# Editing a nanobody against prokineticin Bm8-e

The surface that this nanobody covered on prokineticin Bm8-e, from the toad Bombina maxima, combined a greasy N-terminal segment, an aromatic patch, and loops offering exposed backbone and acidic side chains. All structures and outcomes here were computed rather than measured, and remain unverified predictions.

Target sequence: AVITGVCDRDAQCGSGTCCAASAFSRNIRFCVPLGNNGEECHPASHKVPYNGKRLSSLCPCNTGLTCPKSGEKFQCS

Starting nanobody: ELQLVESGGGLVQAGGSLTVSCAASGRTDDRYVMAWSRQAPGKERELVAGILLSGEAFYADTVKGRFTISRDNAKNTLYLQMNSLKPEDTAMYYCAAYKLKPSSGIPEYAYWGQGTQVTVSG

Predicted starting complex, target first:
Amino acid sequence: AVITGVCDRDAQCGSGTCCAASAFSRNIRFCVPLGNNGEECHPASHKVPYNGKRLSSLCPCNTGLTCPKSGEKFQCS
Amino acid sequence: ELQLVESGGGLVQAGGSLTVSCAASGRTDDRYVMAWSRQAPGKERELVAGILLSGEAFYADTVKGRFTISRDNAKNTLYLQMNSLKPEDTAMYYCAAYKLKPSSGIPEYAYWGQGTQVTVSG
């Protein structure tokens, strides 16, 4: 999946995305798709929509998935 | 493999303007984020500007309002128009193509050009 826009908050992004922090700068955020099965996630990520500015570069998992620990990382399943 | 070649750097007086270009060649993937970064002597490389597949641009705060990133898809070329240049803008300017991890703002890997020197005097 591809970055679909620049944003500050989830409300600026479409359905199925969240406004995740970029690795480039904490002031730059992108509309990024929610995690699908097998994709890395952060277990403490706020649900979509989050009204604040996200600090995490990882979106929550898509509807119907959870973010369990899988080995050394957390992955959507 | 993607190859990136920058050009257009040079010496310019403070307050002046300069455009740098990045010719991309080789195999391209529609999922790259194209960007300009810069590195001044003794400093870490920093993002200057980037452009999404959508055409939407983003900028470092230090260059907002002065710099404009653009691309010409037909020529497979990325541009950075730099206006109101300051001595602090002196740096080696690098073109980059980032491939991001799924569902994340984190690069998996990046291709870099060799850079083009921009020197702002005065």

Numbering runs sequentially along each chain, without an antibody scheme. At the start, the binder's CDR2 loop lay against target Ile3, Gly5 and Val6 and reached the patch formed by target Phe24, Ile28 and Phe30. CDR3 shared that patch and extended to target Glu39 and Ser57. This design served as the first lead.

## Tyr98Arg

With Tyr98Arg in place, predicted binding fell sharply. In CDR3, Tyr98 had rested against target Phe24, whereas the mutant could not be placed reliably on the target. A charged side chain was probably a poor substitute beside that nonpolar ring.

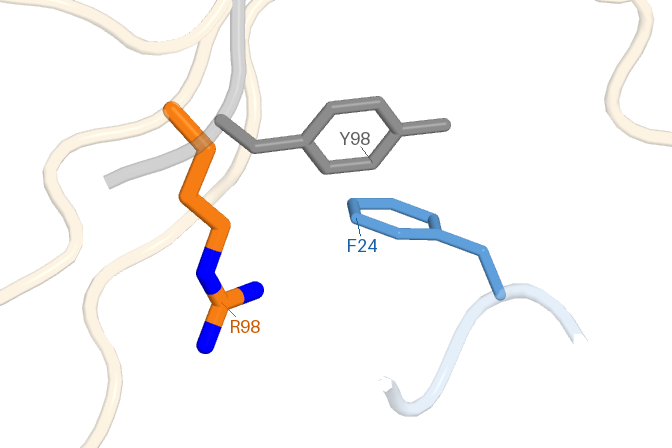
Tyr98Arg overlaid on the earlier pose near target Phe24, with the old side chain gray, the new one orange and the target blue. Here and below, any dashes link polar atoms that lie close in one sampled model; the text goes by what most predictions agree on, which may be fewer bonds.

## Leu52Tyr, Glu56Tyr, Ser104Asn

Introducing Leu52Tyr, Glu56Tyr and Ser104Asn greatly lowered predicted affinity. In CDR2, Leu52 had touched target Ile3, Gly5, Val6 and Phe30, while Glu56 hydrogen-bonded to the target's Val6 backbone; Ser104 in CDR3 made little contact. No dependable complex emerged, perhaps because the new rings crowded the target's N-terminal segment.

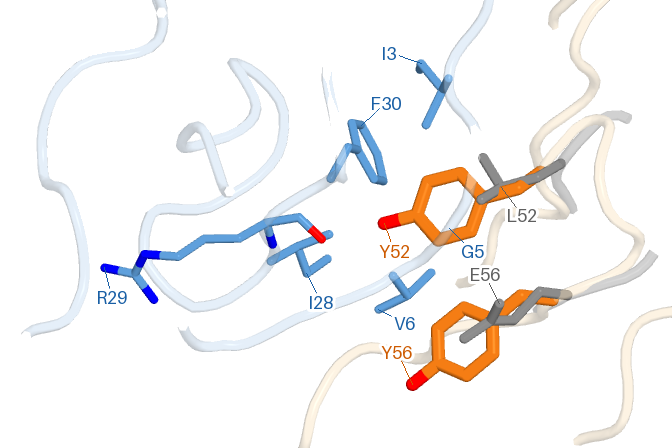
Leu52Tyr and Glu56Tyr on the earlier pose, near target Ile3, Val6 and Phe30.

## Tyr59Gly, Leu100Phe, Ser103Gly

Tyr59Gly, Leu100Phe and Ser103Gly were evaluated together, and the binding prediction was favorable. In CDR3, Phe100 kept leucine's contacts with target Ile3 and Phe30 and added Phe24. Ser103 had hydrogen-bonded to target Pro33, Leu34 and Glu39; Gly103 instead bonded backbone to backbone with target Cys59. Binder position 59 stayed peripheral, and Leu52 lost target Phe30.

Aromatic packing or a closer backbone approach could explain the gain. All three edits entered the current lead.

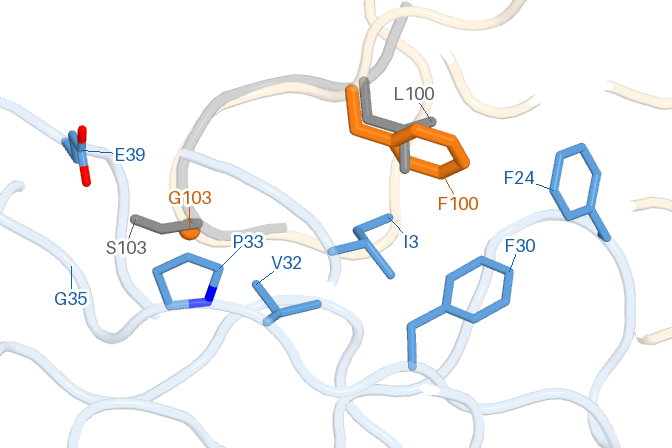
Ser103Gly and Leu100Phe with target Ile3, Phe24, Phe30, Pro33 and Glu39.

## Glu56Arg, Phe100Leu, Lys101Arg, Ile106Tyr

Engineering in Glu56Arg, Phe100Leu, Lys101Arg and Ile106Tyr made a far looser predicted partner. Glu56 had held target Val6, Phe100 the aromatic patch and Ile106 target Ser57, while Lys101 grazed target Glu40. With several contact residues changed and no credible pose, the cause remained unresolved.

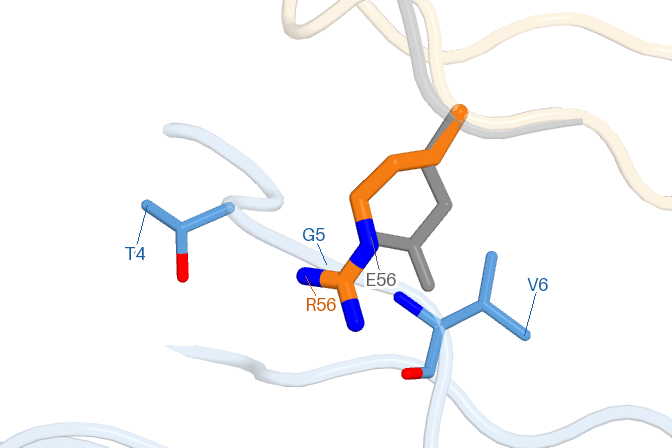
Glu56Arg on the earlier pose, beside target Thr4, Gly5 and Val6.

## Leu52Tyr

With Leu52Tyr alone in place, modelled binding dropped steeply. Leucine had nestled against target Ile3, Gly5 and Val6, and the mutant found no convincing fit. The space there probably could not accommodate a longer, rigid ring.

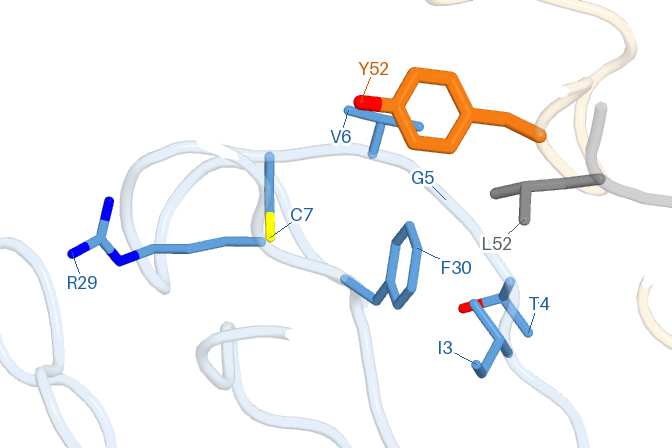
Leu52Tyr on the earlier pose, among target Ile3, Gly5, Val6 and Phe30.

## Leu53Ile, Ala57Tyr, Pro102Arg, Ser104Gln

Introducing Leu53Ile, Ala57Tyr, Pro102Arg and Ser104Gln cut expected affinity severely. Pro102 had leaned on target Glu39, while the other three only skimmed the surface. The mutant's placement was uncertain; losing proline's restraint on CDR3 or adding bulk at the rim may have contributed.

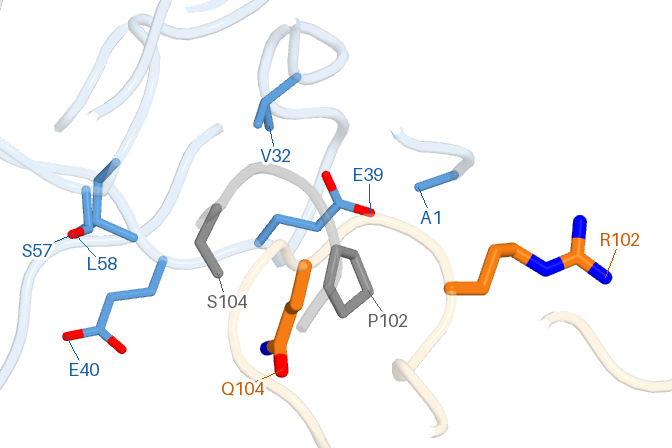
Pro102Arg and Ser104Gln on the earlier pose, near target Glu39, Glu40 and Leu58.

## Leu53Phe, Ala57Ile, Phe58Ile

Leu53Phe, Ala57Ile and Phe58Ile were assessed together, and the computed effect was strongly unfavorable. Of these CDR2 residues, only Phe58 had been well engaged, spanning target Val6, Phe24, Ile28 and Phe30. Isoleucine plausibly could not cover that surface, though there was no reliable structure to check.

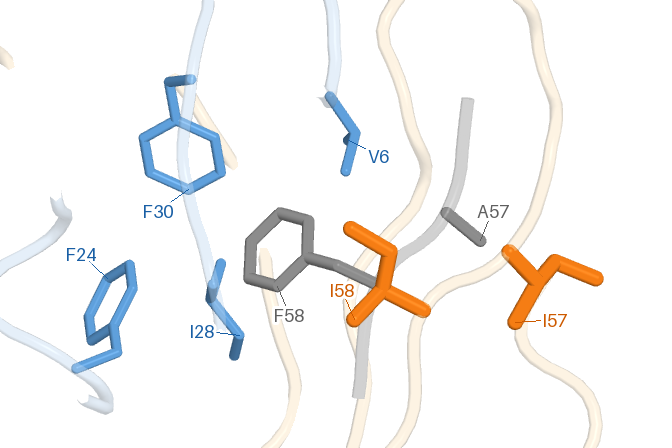
Phe58Ile and Ala57Ile on the earlier pose, facing target Val6, Phe24, Ile28 and Phe30.

## Asp30Ser, Ser54Asn, Ala57Thr, Lys101Arg

Building in Asp30Ser, Ser54Asn, Ala57Thr and Lys101Arg gave the target a tighter predicted partner. Where their predecessors had made only glancing contact, Asn54 hydrogen-bonded to the backbone of target Thr4 and Arg101 formed a salt bridge with target Glu40. Binder positions 30 and 57 remained largely unengaged. Elsewhere, Val33 gained target Ile3 and Glu56 lost target Gly5.

The new polar links offered the likeliest explanation, and all four edits were carried forward.

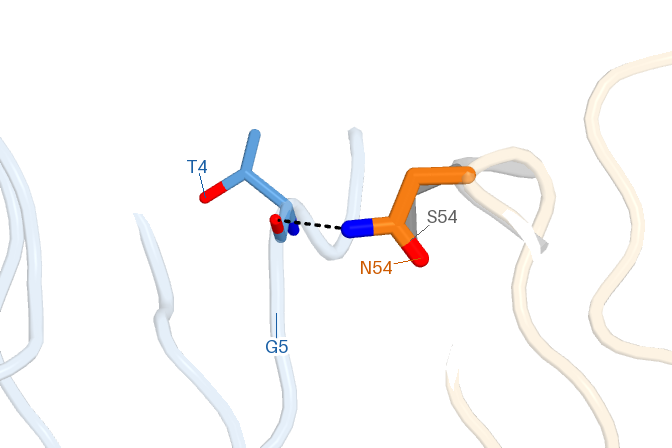
Ser54Asn beside target Thr4 and Gly5.

## Arg31Phe, Glu56Arg, Phe100Ile

With Arg31Phe, Glu56Arg and Phe100Ile in place, predicted binding fell far below that of the current lead. Phe31 in CDR1 lost arginine's contact with target Val2, and Arg56 lacked the hydrogen bond to target Val6. Ile100 kept target Ile3 but reached neither Phe24 nor Phe30, suggesting that a ring suited this position better.

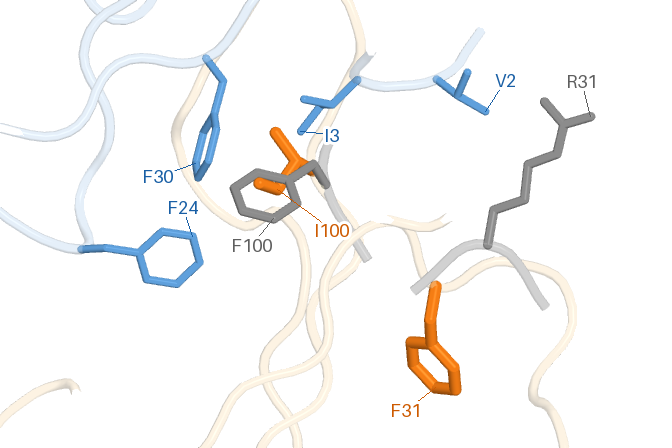
Phe100Ile and Arg31Phe with target Val2, Ile3, Phe24 and Phe30.

## Val33Thr, Leu52Phe, Gly103Asn, Pro107Ser

Introducing Val33Thr, Leu52Phe, Gly103Asn and Pro107Ser greatly reduced computed affinity. Val33 and Leu52 had met target Ile3, Gly103 had bonded to target Cys59, and Pro107 had touched target Phe24. No trustworthy pose remained. The ring at position 52 recalled Leu52Tyr, but any of the four could have mattered.

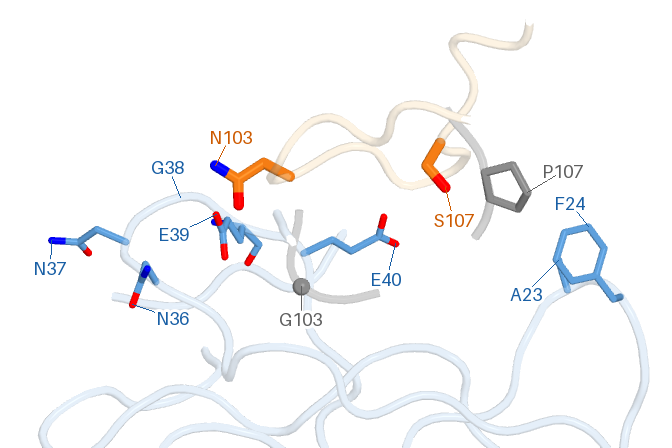
Gly103Asn and Pro107Ser on the earlier pose, near target Ala23, Phe24 and Glu39.

## Leu53Thr, Ile106Val

Leu53Thr and Ile106Val were evaluated as a pair, and the prediction was favorable. Thr53 reached target Ala1, where leucine had made no lasting contact, and Val106 lay against target Ala23 instead of Ser57. Phe100 exchanged target Phe24 for Val2, Pro102 moved from target Glu39 to Pro33, and Gly103 added a backbone bond to that proline. Glu56 lost its bond to target Val6.

The smaller side chains seemed to let the loops resettle, and both joined the current lead.

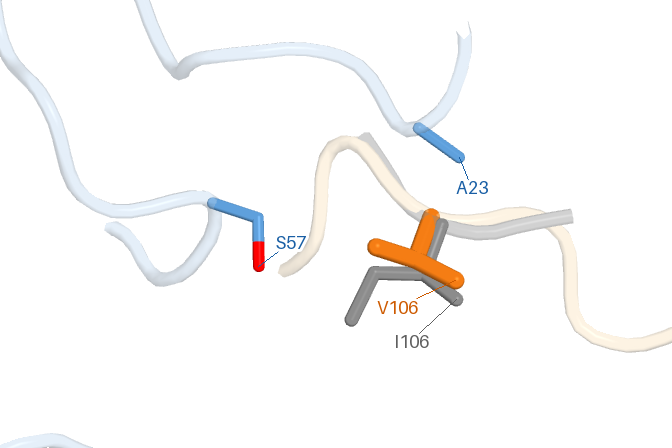
Ile106Val with target Ala23 and Ser57.

## Asn54Pro, Thr57Tyr, Pro102Val, Gly105Asp

Engineering in Asn54Pro, Thr57Tyr, Pro102Val and Gly105Asp produced a much looser modelled partner, with no well-defined complex. Proline could not donate Asn54's hydrogen bond to target Thr4. Gly105 had paired with the backbone of target Ala23 and Ser57, where aspartate may have lacked room. Pro102's contact with target Pro33 was also at stake, whereas Thr57 had been marginal.

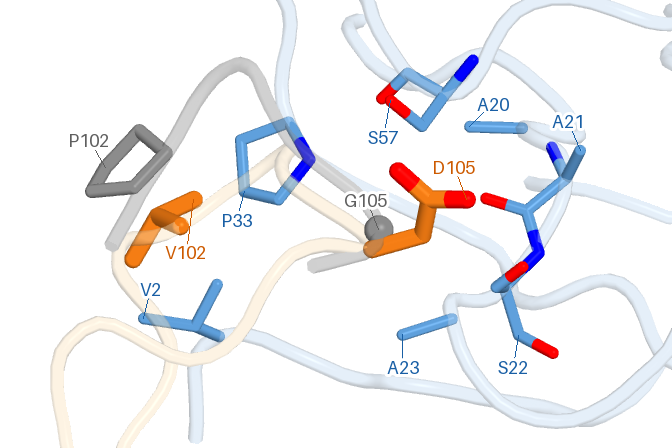
Gly105Asp and Pro102Val on the earlier pose, near target Ala23, Pro33 and Ser57.

## Gly59Tyr, Ser104Thr

With Gly59Tyr and Ser104Thr in place, expected binding fell. Thr104 settled against target Leu58, which serine had merely brushed, and position 59 still only grazed target Ile28. Phe100 and Pro107 gained target Phe24, but Thr53, Phe100 and Val33 lost target Ala1, Val2 and Ile3, respectively. Those N-terminal losses apparently outweighed the gains.

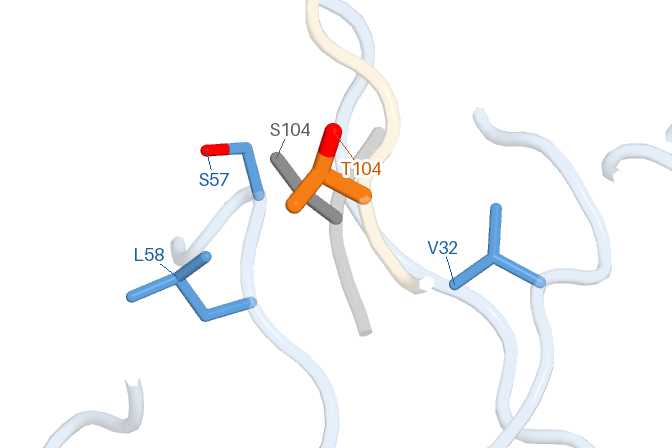
Ser104Thr beside target Val32, Ser57 and Leu58.

## Gly103Glu

Introducing Gly103Glu lowered predicted affinity drastically. Glutamate kept the backbone bond to target Cys59, touched target Glu39 and Leu58, and bonded to the backbone of target Glu40. However, it brought negative charge near both target glutamates, and the bond to target Pro33 vanished along with the same N-terminal contacts. Repulsion and bulk probably cost more than the added contacts supplied.

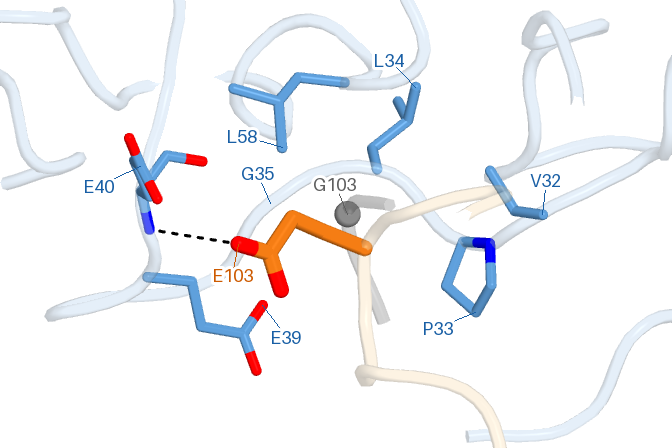
Gly103Glu among target Pro33, Glu39, Glu40 and Leu58.

## Glu56Gln

Glu56Gln was assessed alone, and its computed effect on binding was favorable. Glutamate had by now only skimmed target Thr4, Gly5 and Val6; glutamine restored the hydrogen bond to the Val6 backbone. Arg101 also gained a salt bridge with target Glu39, while Pro102 lost target Pro33.

A neutral amide, able to donate and accept hydrogen bonds, probably suited this uncharged stretch better. Gln56 was kept in the current lead.

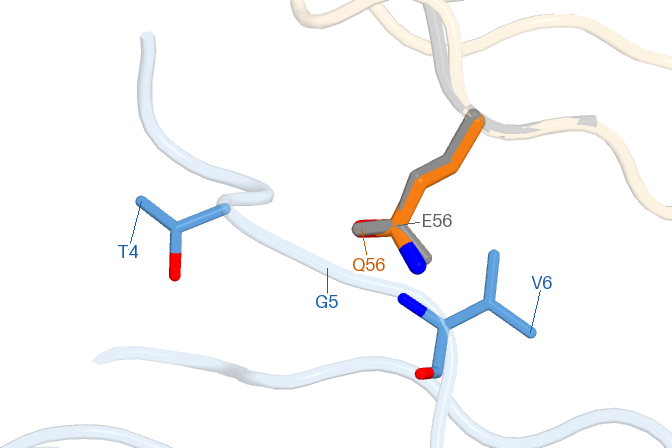
Glu56Gln beside target Thr4, Gly5 and Val6.

## Arg31Lys, Phe58Tyr, Arg101Leu, Ser104Met

Building in Arg31Lys, Phe58Tyr, Arg101Leu and Ser104Met made a far weaker predicted partner that could not be positioned with confidence. Leucine could not replace Arg101's salt bridge to target Glu39, and Tyr58 may have pushed a hydroxyl into the hydrophobic patch. Arg31 and Ser104 had made only faint contact.

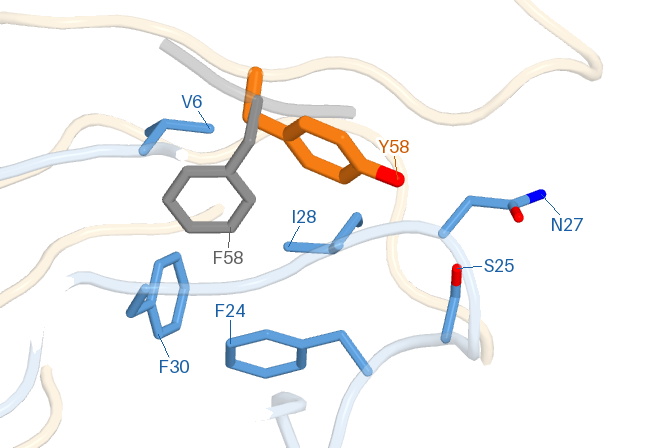
Phe58Tyr on the earlier pose, facing target Val6, Phe24, Ile28 and Phe30.

## Gly103Ile

With Gly103Ile in place, modelled binding fell sharply. Isoleucine touched target Glu39 and Leu58 but gave up glycine's backbone bonds to target Pro33 and Cys59, and contacts with the target's N-terminal tip again slipped. Since an uncharged residue also fared badly, size appeared to matter here regardless of charge.

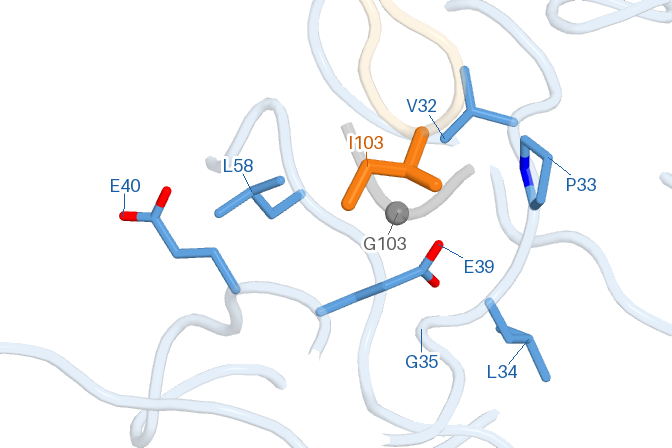
Gly103Ile among target Pro33, Glu39 and Leu58.

## Ser30Asp, Tyr32Phe, Phe100Leu, Tyr109Pro

Introducing Ser30Asp, Tyr32Phe, Phe100Leu and Tyr109Pro greatly lowered expected affinity. Leu100 retained target Ile3 but lost Val2 and Phe30, while Arg101's salt bridge and Thr53's contact with target Ala1 also went. The other edited positions made little or no contact. The missing ring was the natural suspect, although Pro109 could have reshaped CDR3.

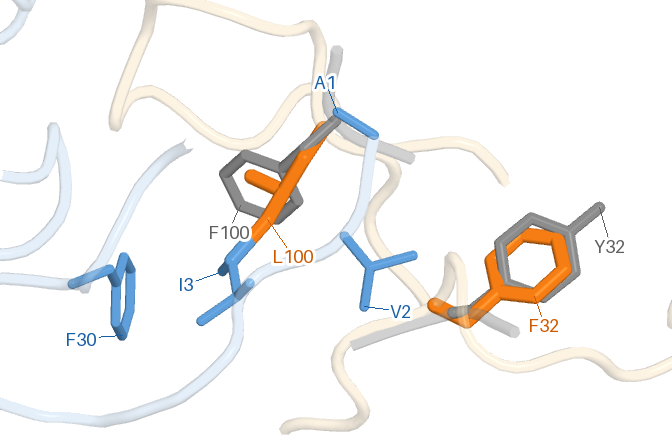
Phe100Leu and Tyr32Phe with target Ala1, Val2, Ile3 and Phe30.

## Val33Ile, Gly59Tyr, Ser104Gly, Val106Glu

Engineering in Val33Ile, Gly59Tyr, Ser104Gly and Val106Glu gave a looser predicted partner. The first three positions kept their contacts, but Glu106 scarcely reached target Ala23, a nonpolar neighbor probably better matched by valine. Phe100 traded target Val2 and Phe30 for Phe24, and Thr53 lost target Ala1. The current lead stood.

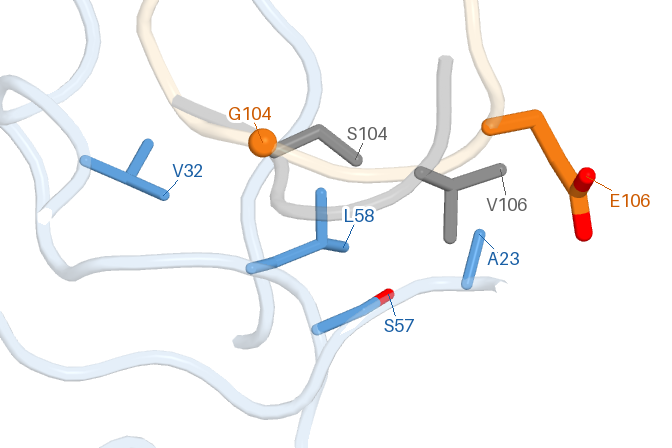
Ser104Gly and Val106Glu with target Ala23, Val32, Ser57 and Leu58.

## The resulting design

The best design was the lead established by Glu56Gln, predicted to bind far better than the start.

Final sequence: ELQLVESGGGLVQAGGSLTVSCAASGRTDSRYVMAWSRQAPGKERELVAGILTNGQTFGADTVKGRFTISRDNAKNTLYLQMNSLKPEDTAMYYCAAYKFRPGSGVPEYAYWGQGTQVTVSG

It carried Asp30Ser, Leu53Thr, Ser54Asn, Glu56Gln, Ala57Thr, Tyr59Gly, Leu100Phe, Lys101Arg, Ser103Gly and Ile106Val.

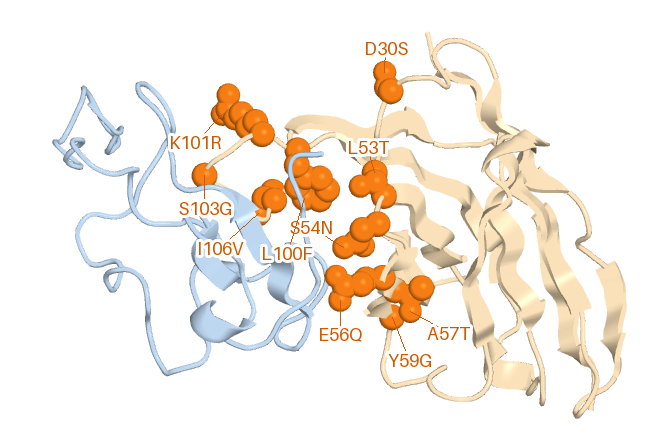
The final complex, with the target pale blue, the binder pale orange and side chains that differ from the start as orange spheres.

## What this target wants from a binder

The predictions favored a hydrophobic center: binder Phe58 across target Val6, Phe24, Ile28 and Phe30; Tyr98 and framework Leu47 against target Phe24; and Phe100 linking target Phe30 to Val2 and Ile3. Binder Val33, Leu52 and Thr53 held the target's N-terminal segment, and Val106 covered target Ala23.

Around that center, they favored neutral amides at binder positions 54 and 56 for the target's backbone, arginine at 101 for its glutamates, and glycines at 103 and 105 for backbone pairing. Single edits supported the choices at 52, 56, 98 and 103; the rest were inferred from grouped edits or contacts alone.

The predictions disfavored a ring at binder position 52, arginine at 98, aliphatic replacements at 58 or 100, bulk at 103, and new contacts gained at the expense of the target's N-terminal tip.